Interviewer: The starting design is an 81-residue minibinder: SKKLEKKAKKLEKEAKKLAKEFKKAKKNGDPDADDIGDELIETAAKLVETGLMTYLTKFAMLALLKMDPGASIKLFFIFFN

Its target is a LysM peptidoglycan-binding domain-containing protein from Halobacteria, possibly just one domain of it: MSEDTREYYDTLVEEEDSPFYDVQRKDLFMFAVGYGRKRAGRVPNSGRHALFNQSSLTEQQEWIIKSVAVYEERDPQVLRDEKLVYKIAREYANGGVEELHSQYVKPGDTLSEITTDIIQMGQGSISSE

Structure prediction before any mutation:
């Protein structure tokens, strides 16, 4: 299962027809966290392999996943548990990348479908502001 | 576009400050720790929505520029106007 998730990242960033072609895996990870949170949900990690070096995230990216964990747990003390912070984000990313890969490999216009989803997410988020 | 990015950056700075204050207050047994924690949860909720949405639209626009620059301009106006 963790091997399948790595293959999803590889397919999405290495294939020239992918909307994510040549995107760094850490950036696809952050996209997948957001997409998974809105469209898929958390998918438990079935393996022990890291997808990438966690230290490669920027400070801004780290504070976004910390904020996801704080809001998920409704408890700022989750910040003391770095493993739980990354677990929550990774599980959302698993759900997101699985859904993105599923849309990419099926017949259809992947870019148009993803773009439509993001527009709808943004309209909901902006209006709730 | 710069309105959403400004807001996300402000919220990031606020979350960092509150997390530092919360950690110190908890260690010292400060009665304000609960209030600081509540404010951090509110800031985290705002940063999640603003930060992830900014991030999502940035990468969607970059992907669209690779395939269709005209569509990317339309998406920009929808999200940032």
């Amino acid at each position: 299962m963790s091997e399948d998730t790595r293959e999803y990242y590889d397919t999405l960033v290495e294939e020239e027809d992918s909307p994510f072609y040549d995107v760094q895996r850490k950036d696809l990870f952050m996209f997948a966290v957001g997409y998974g949170r809105k469209r898929a949900g958390r998918v438990p990690n079935s393996g022990r392999h890291a997808l990438f070096n966690q230290s490669s995230l920027t400070e801004q990216q780290e504070w976004i996943i910390k904020s996801v964990a704080v809001y998920e747990e409704r408890d700022p003390q989750v910040l003391r548990d770095e493993k739980l912070v990354y677990k929550i984000a990774r599980e959302y990313a698993n759900g997101g990348v699985e859904e993105l890969h599923s849309q990419y490999v099926k017949p259809g216009d992947t870019l148009s479908e993803i773009t439509t989803d993001i527009i709808q997410m943004g309209q909901g988020s902006i209006s709730s502001e | 576009s710069k309105k959403l990015e400004k807001k996300a950056k402000k919220l990031e700075k606020e979350a960092k400050k509150l997390a530092k204050e919360f950690k110190k207050a908890k260690k010292n047994g400060d009665p304000d720790a609960d209030d600081i924690g509540d404010e951090l949860i509110e800031t985290a909720a705002k940063l999640v929505e603003t930060g992830l949405m900014t991030y999502l639209t940035k990468f969607a626009m970059l992907a669209l520029l690779k395939m269709d620059p005209g569509a990317s301009i339309k998406l920009f106006f929808i999200f940032f106007n």

How does the binder sit?

Designer: Every structure and binding outcome here is a computational prediction, not a measurement. The binder's second helix supplies most of the interface. Its A44 and V48 lie against target S67, while its L52, Y55, L56 and F59 cover the area around target F31 and G34. The first helix rests on target W63, and the third reaches target I119.

Interviewer: With that as the baseline, do K7E and A44L undermine what the binder does well?

Designer: Yes, predicted binding is far weaker. Binder position 7 loses its salt bridge to target E129. The leucine reaches target W63, but binder A19 comes off that ring and binder I41 leaves target R74. The extra bulk may prop the surfaces apart, though either edit could be responsible.

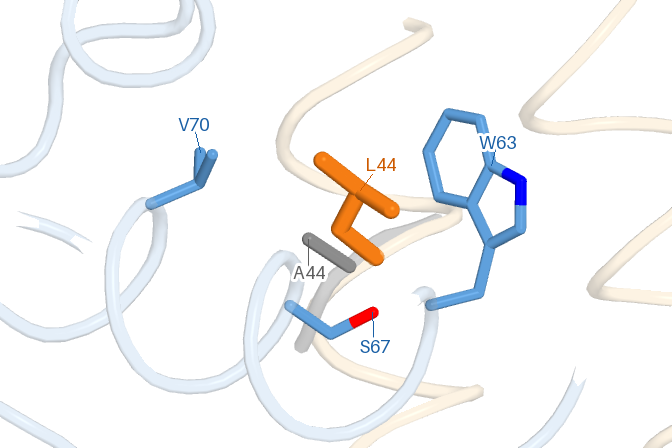
A44L beside target W63, S67 and V70, with the old side chain gray, the new one orange and target residues blue. Here and below, any dashes link polar atoms that lie close in one sampled model; only those that persist from model to model count as bonds in the text.

Interviewer: What happens to affinity with A44H alone?

Designer: Predicted affinity falls sharply, and the mutant has no reliable placement. Alanine fits against target S67 and V70 with just a methyl group, so there is probably no room for a ring.

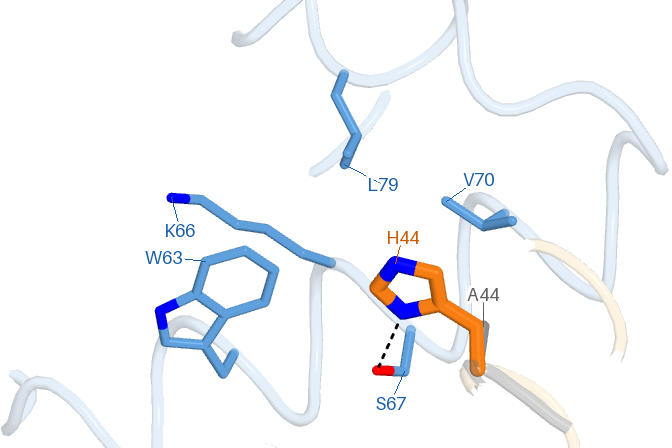
A44H with target W63, K66, S67, V70 and L79.

Interviewer: After G37F and L52T, does it bind more or less avidly?

Designer: Far less avidly, the prediction suggests, with no convincing bound arrangement. In the baseline, G37 grazes target P76 and L52 lies on target G34 and I64. Phenylalanine could crowd the first site, and the shorter, polar threonine could underfill the second.

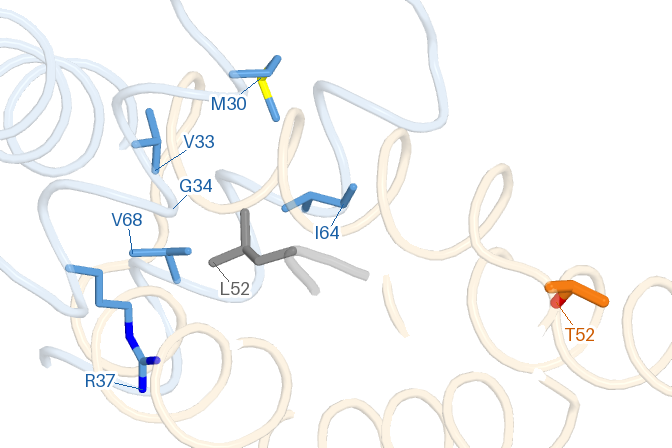
L52T overlaid on the baseline pose, with target M30, V33, G34, R37, I64 and V68.

Interviewer: Do A15Q and Y55L undermine the baseline?

Designer: Yes, modelled binding weakens. Binder position 15 touches target W63 either way. Leucine at 55 meets target M30 and I64 but cannot make tyrosine's hydrogen bonds to target D27 and Q61, which looks the likelier cost.

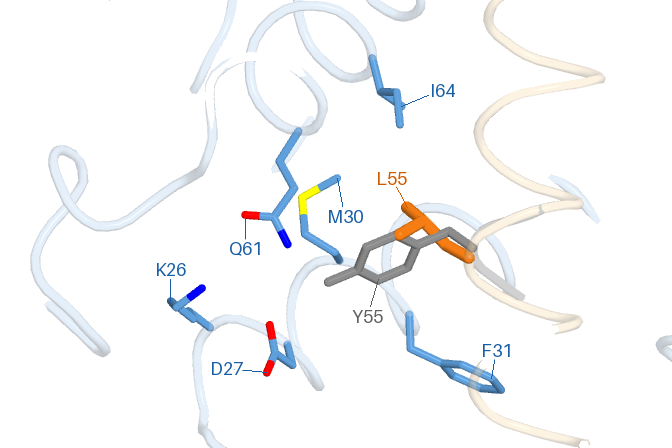
Y55L with target K26, D27, M30, F31, Q61 and I64.

Interviewer: What do E49Q and Y55K do to affinity?

Designer: Computed affinity drops steeply, and the binder's position becomes uncertain. Glutamine lacks the charge that pairs with target R37 and K38, while lysine removes the ring lying on target M30 and F31. Both losses may matter.

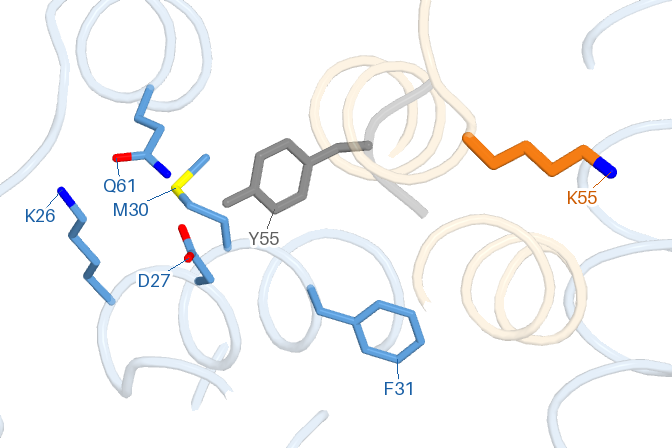
Y55K overlaid on the baseline pose, with target K26, D27, M30, F31 and Q61.

Interviewer: Is binding more or less avid after K26S?

Designer: Apparently neither; predicted binding is about the same. The lysine rests against target Q77 and serine only brushes it, so that contact seems dispensable. The baseline stays.

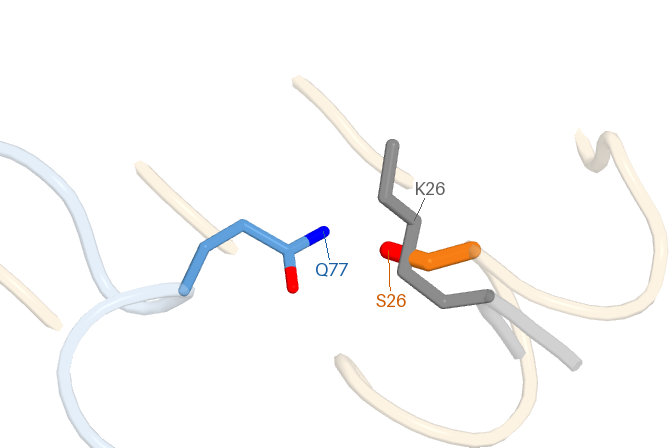
K26S beside target Q77.

Interviewer: Does pairing A44L with E49Q undermine binding?

Designer: Yes, it is predicted to. Leucine again adds contact with target W63. Glutamine gives up the salt bridges to target R37 and K38 and a hydrogen bond to target S125, and binder Y55 loses its bond to target D27. Crowding and lost charge pairing are both plausible causes.

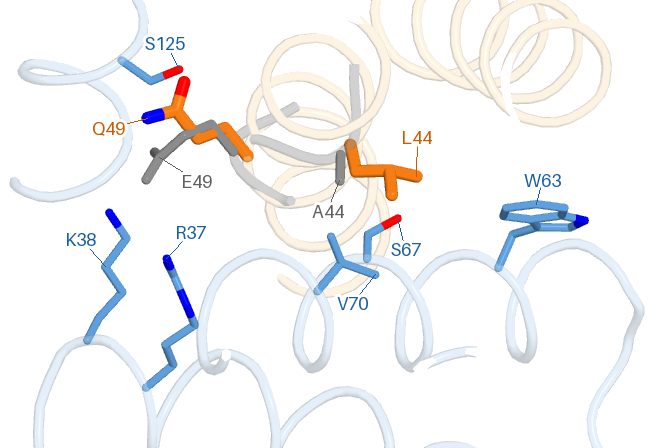
A44L and E49Q with target R37, K38, W63, S67, V70 and S125.

Interviewer: What happens to affinity with I73E?

Designer: Predicted affinity rises, and this mutant becomes the baseline. Neither side chain at this third-helix position holds a contact with the target. Elsewhere, binder L56 and A60 gain target I118, while binder E49 loses its bridge to target R37 and binder L64 leaves target L111. The contacts don't clearly explain the gain.

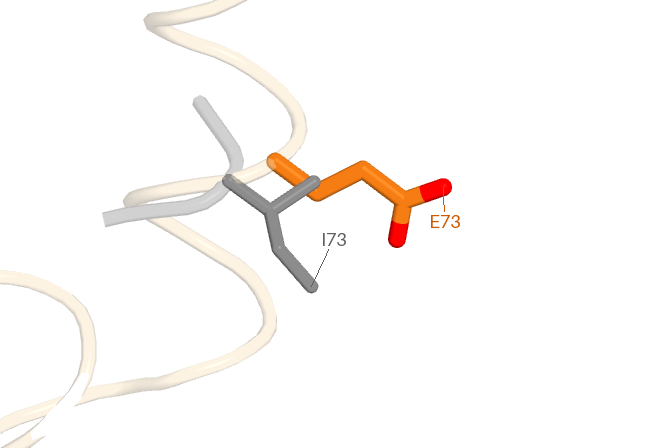
I73E, with no target residue near enough to draw.

Interviewer: Does it bind more or less avidly with E12Q and I78P?

Designer: Modelled binding looks unchanged, so neither edit is kept. Glutamine stays on target Q60 and W63 and removes a negative charge near target E59. Proline loses a glancing touch on target Q123, and binder K7 gains a bridge to target E129. These effects may be small, or may cancel.

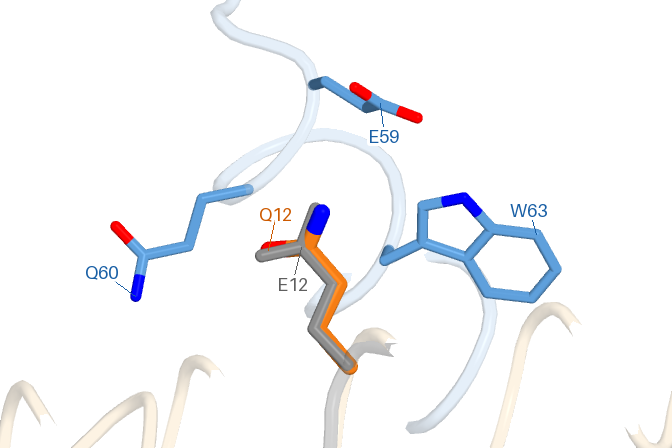
E12Q with target E59, Q60 and W63.

Interviewer: Do K26V and V48Q undermine what the baseline does well?

Designer: No, they are predicted to build on it, and both carry forward. Binder position 26 only skims target Q77 before and after. Glutamine at 48 keeps valine's contacts with target S67 and V68, reaches target Y71, and adds a hydrogen bond to target R37 and a backbone one with S67. Binder L52 also meets R37. A longer, polar side chain seems to suit this partly polar patch, though the pair doesn't isolate it.

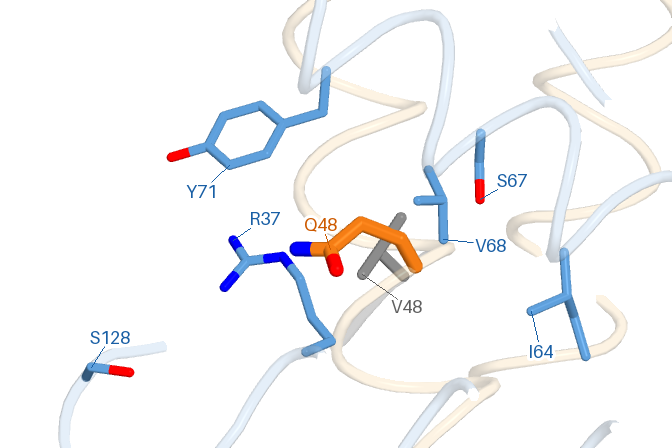
V48Q with target R37, I64, S67, V68, Y71 and S128.

Interviewer: How does affinity respond to K7E with Y55K?

Designer: Expected affinity falls a long way. Binder position 7 has no lasting contact in either form. Lysine at 55 bonds to target Q60 and keeps I64, but abandons M30 and Q61, and binder Q48 loses its bond to target R37. A flexible, charged chain seems a poor substitute for the ring.

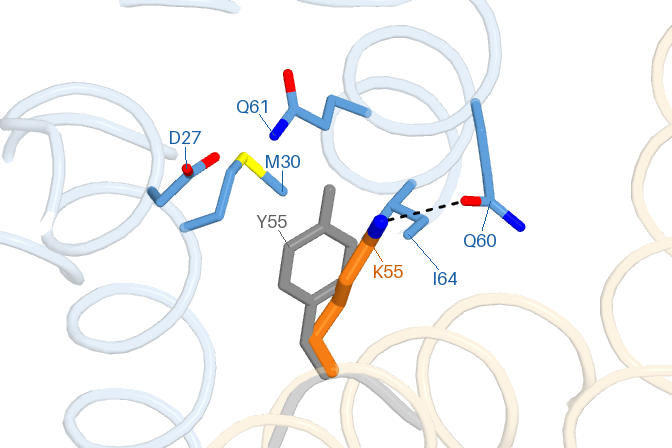
Y55K with target D27, M30, Q60, Q61 and I64.

Interviewer: After A44Q and K66W, is binding more or less avid?

Designer: Much less avid in the prediction, which cannot place the mutant with confidence. Binder K66 has no stable contact to lose, while binder A44 sits against target S67 and V70. Crowding at 44 would fit the leucine and histidine mutants, although tryptophan may contribute.

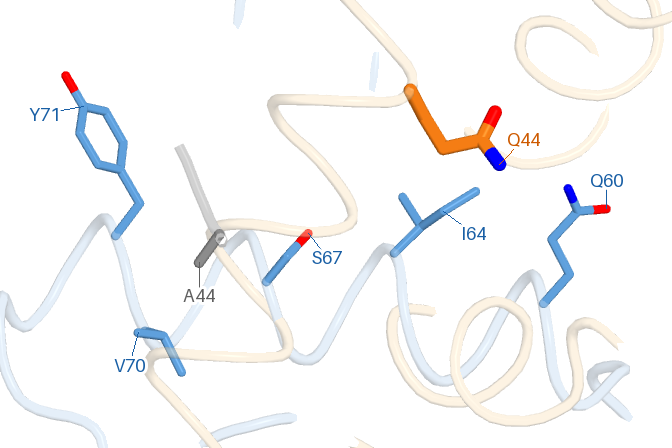
A44Q overlaid on the baseline pose, with target Q60, I64, S67, V70 and Y71.

Interviewer: Does Y55S alone undermine the baseline?

Designer: Yes, computed binding is weaker. Tyrosine lies against target M30, Q61 and I64 and bonds to Q61, whereas serine scarcely reaches target M30 and F31. Binder Q48 also loses its hydrogen bonds. A hydroxyl seems insufficient without the ring to position it and fill the space.

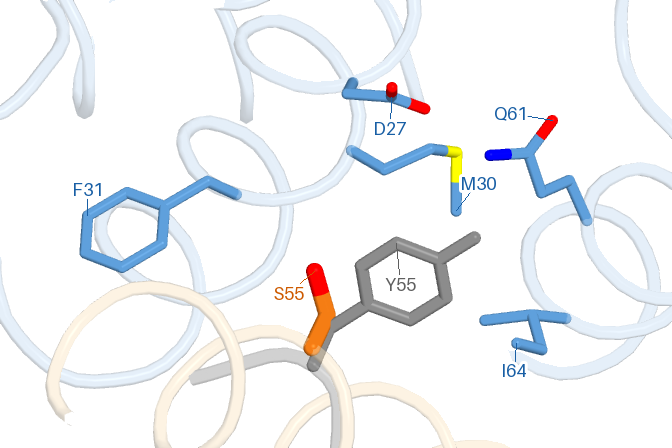
Y55S with target D27, M30, F31, Q61 and I64.

Interviewer: What happens to affinity when F59Y and D68F come in?

Designer: Predicted affinity rises, and both join the baseline. Phenylalanine at 59 touches target P19, F20 and F31. Tyrosine keeps F31, shifts to target V23 and D27, and hydrogen-bonds to D27. Binder loop position 68 has no persistent contact either way, though binder M67 gains target S112. Pairing a hydroxyl with a carboxylate may explain the gain, but D68F could share the credit.

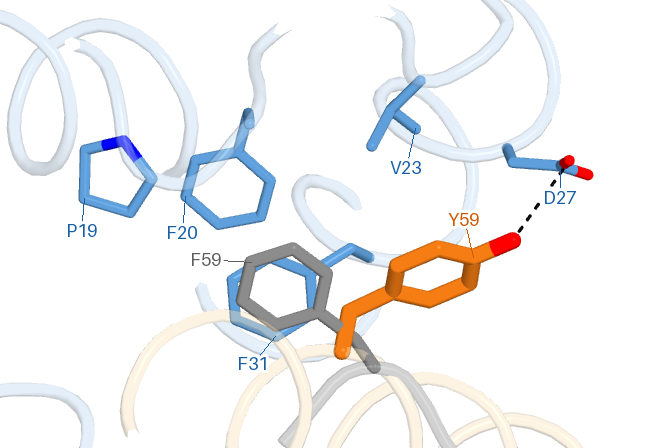
F59Y with target P19, F20, V23, D27 and F31.

Interviewer: With Y59K and M67N, does it bind more or less avidly?

Designer: Less avidly, by prediction. Lysine loses tyrosine's hold on target V23, D27 and F31, and asparagine loses methionine's on target L111 and S112. Binder K66 also drops its bond to the backbone of target Y21. This end of the helix probably needs nonpolar surface.

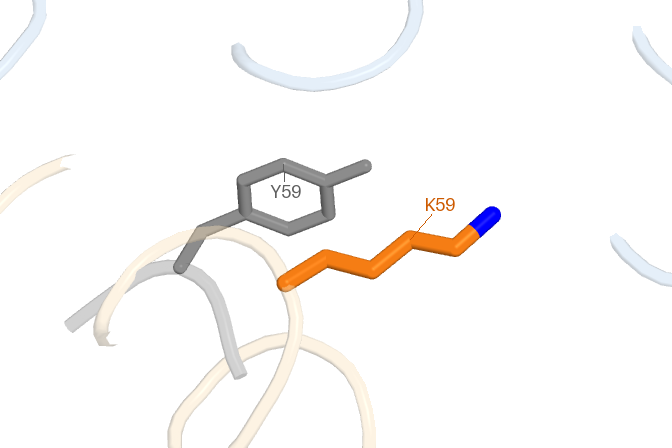
Y59K with the old binder laid onto the new pose, and no target residue near enough to draw.

Interviewer: Do K7R and Y55R undermine binding?

Designer: Yes, the predicted loss is severe, and no dependable pose emerges. Binder K7 has no regular partner in the baseline, so suspicion falls on 55. Arginine is large, but it would bring a charge beside nonpolar target M30 and I64.

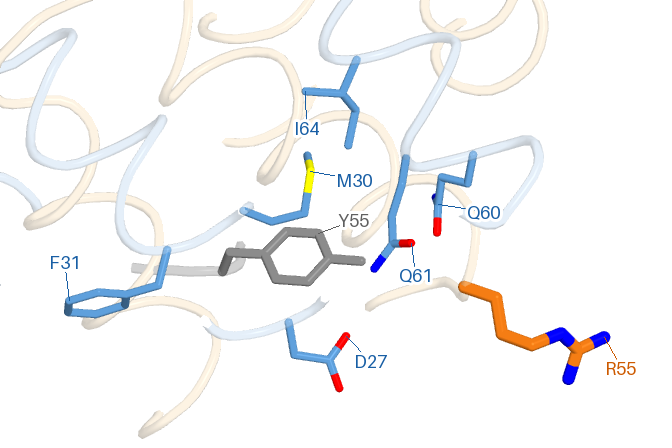
Y55R overlaid on the baseline pose, with target D27, M30, F31, Q60, Q61 and I64.

Interviewer: What does F22W do to affinity?

Designer: Modelled affinity holds steady, and the baseline stays. Tryptophan keeps target P76 and Q77 and adds R80. Binder K3 gains a bridge to target E129, while binder M67 leaves target S112. Added contacts need not bring a net benefit.

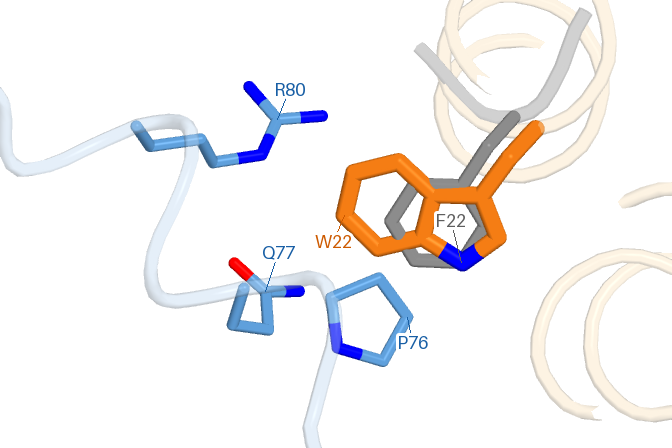
F22W with target P76, Q77 and R80.

Interviewer: Is binding more or less avid after L52V and L56S?

Designer: Far less avid, as computed, with the placement unresolved. Binder L52 normally covers target V33, G34, R37 and I64, and binder L56 covers target F31, G34, Y35 and I118. Glycine has no side chain, so G34 probably leaves a hollow that leucines fill better than shorter residues.

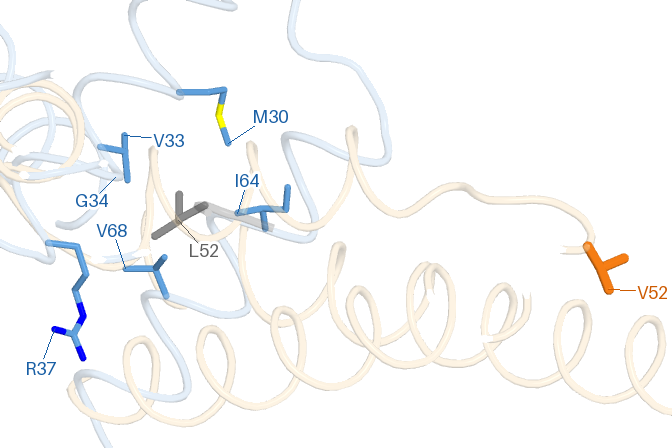
L52V overlaid on the baseline pose, with target M30, V33, G34, R37, I64 and V68.

Interviewer: Does F22P undermine the baseline?

Designer: Yes, predicted binding is far weaker. The ring's contacts with target P76 and Q77 disappear. Proline also lacks the backbone hydrogen that helical bonding needs, so it may distort the binder's first helix.

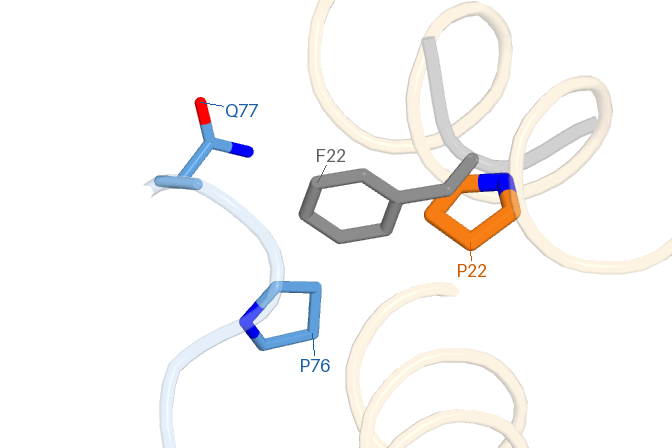
F22P with target P76 and Q77.

Interviewer: Which design comes out best overall?

Designer: The one carrying K26V, V48Q, F59Y, D68F and I73E. It is predicted to bind far better than the start, with a confidently modelled interface. Its sequence is: SKKLEKKAKKLEKEAKKLAKEFKKAVKNGDPDADDIGDELIETAAKLQETGLMTYLTKYAMLALLKMFPGASEKLFFIFFN

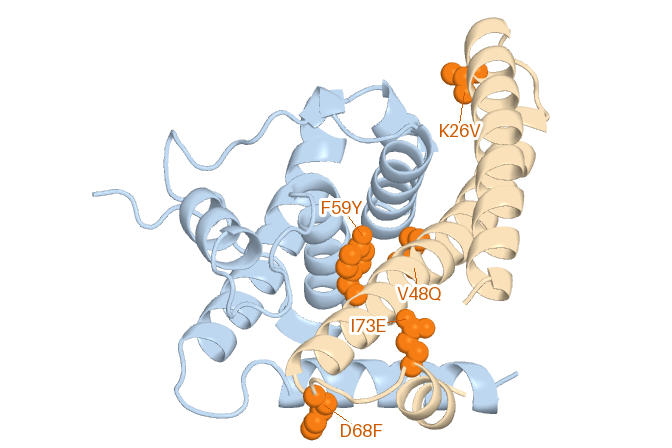
The final complex, with the target pale blue, the binder pale orange and side chains that differ from the start as orange spheres.

Interviewer: So what does this target want from a binder?

Designer: The predictions favor a helix with a close-fitting nonpolar face and well-placed hydrogen bonds. On the binder, that means a small alanine at 44 against target S67 and V70, leucines at 52 and 56 over target G34, and tyrosine at 55 bonding to target Q61. They also favor glutamine at 48 near target S67, tyrosine at 59 bonding to target D27, glutamate at 49 beside target K38 and methionine at 67 on target L111, though these, like the leucines, are judged from paired edits. The first helix covers target W63, and either phenylalanine or tryptophan at 22 suits target P76 and Q77. Away from the interface, glutamate is preferred to isoleucine at binder position 73.

They argue against bulk at binder position 44, shorter residues at 52 and 56, giving up the rings at 55 and 59, and proline at 22.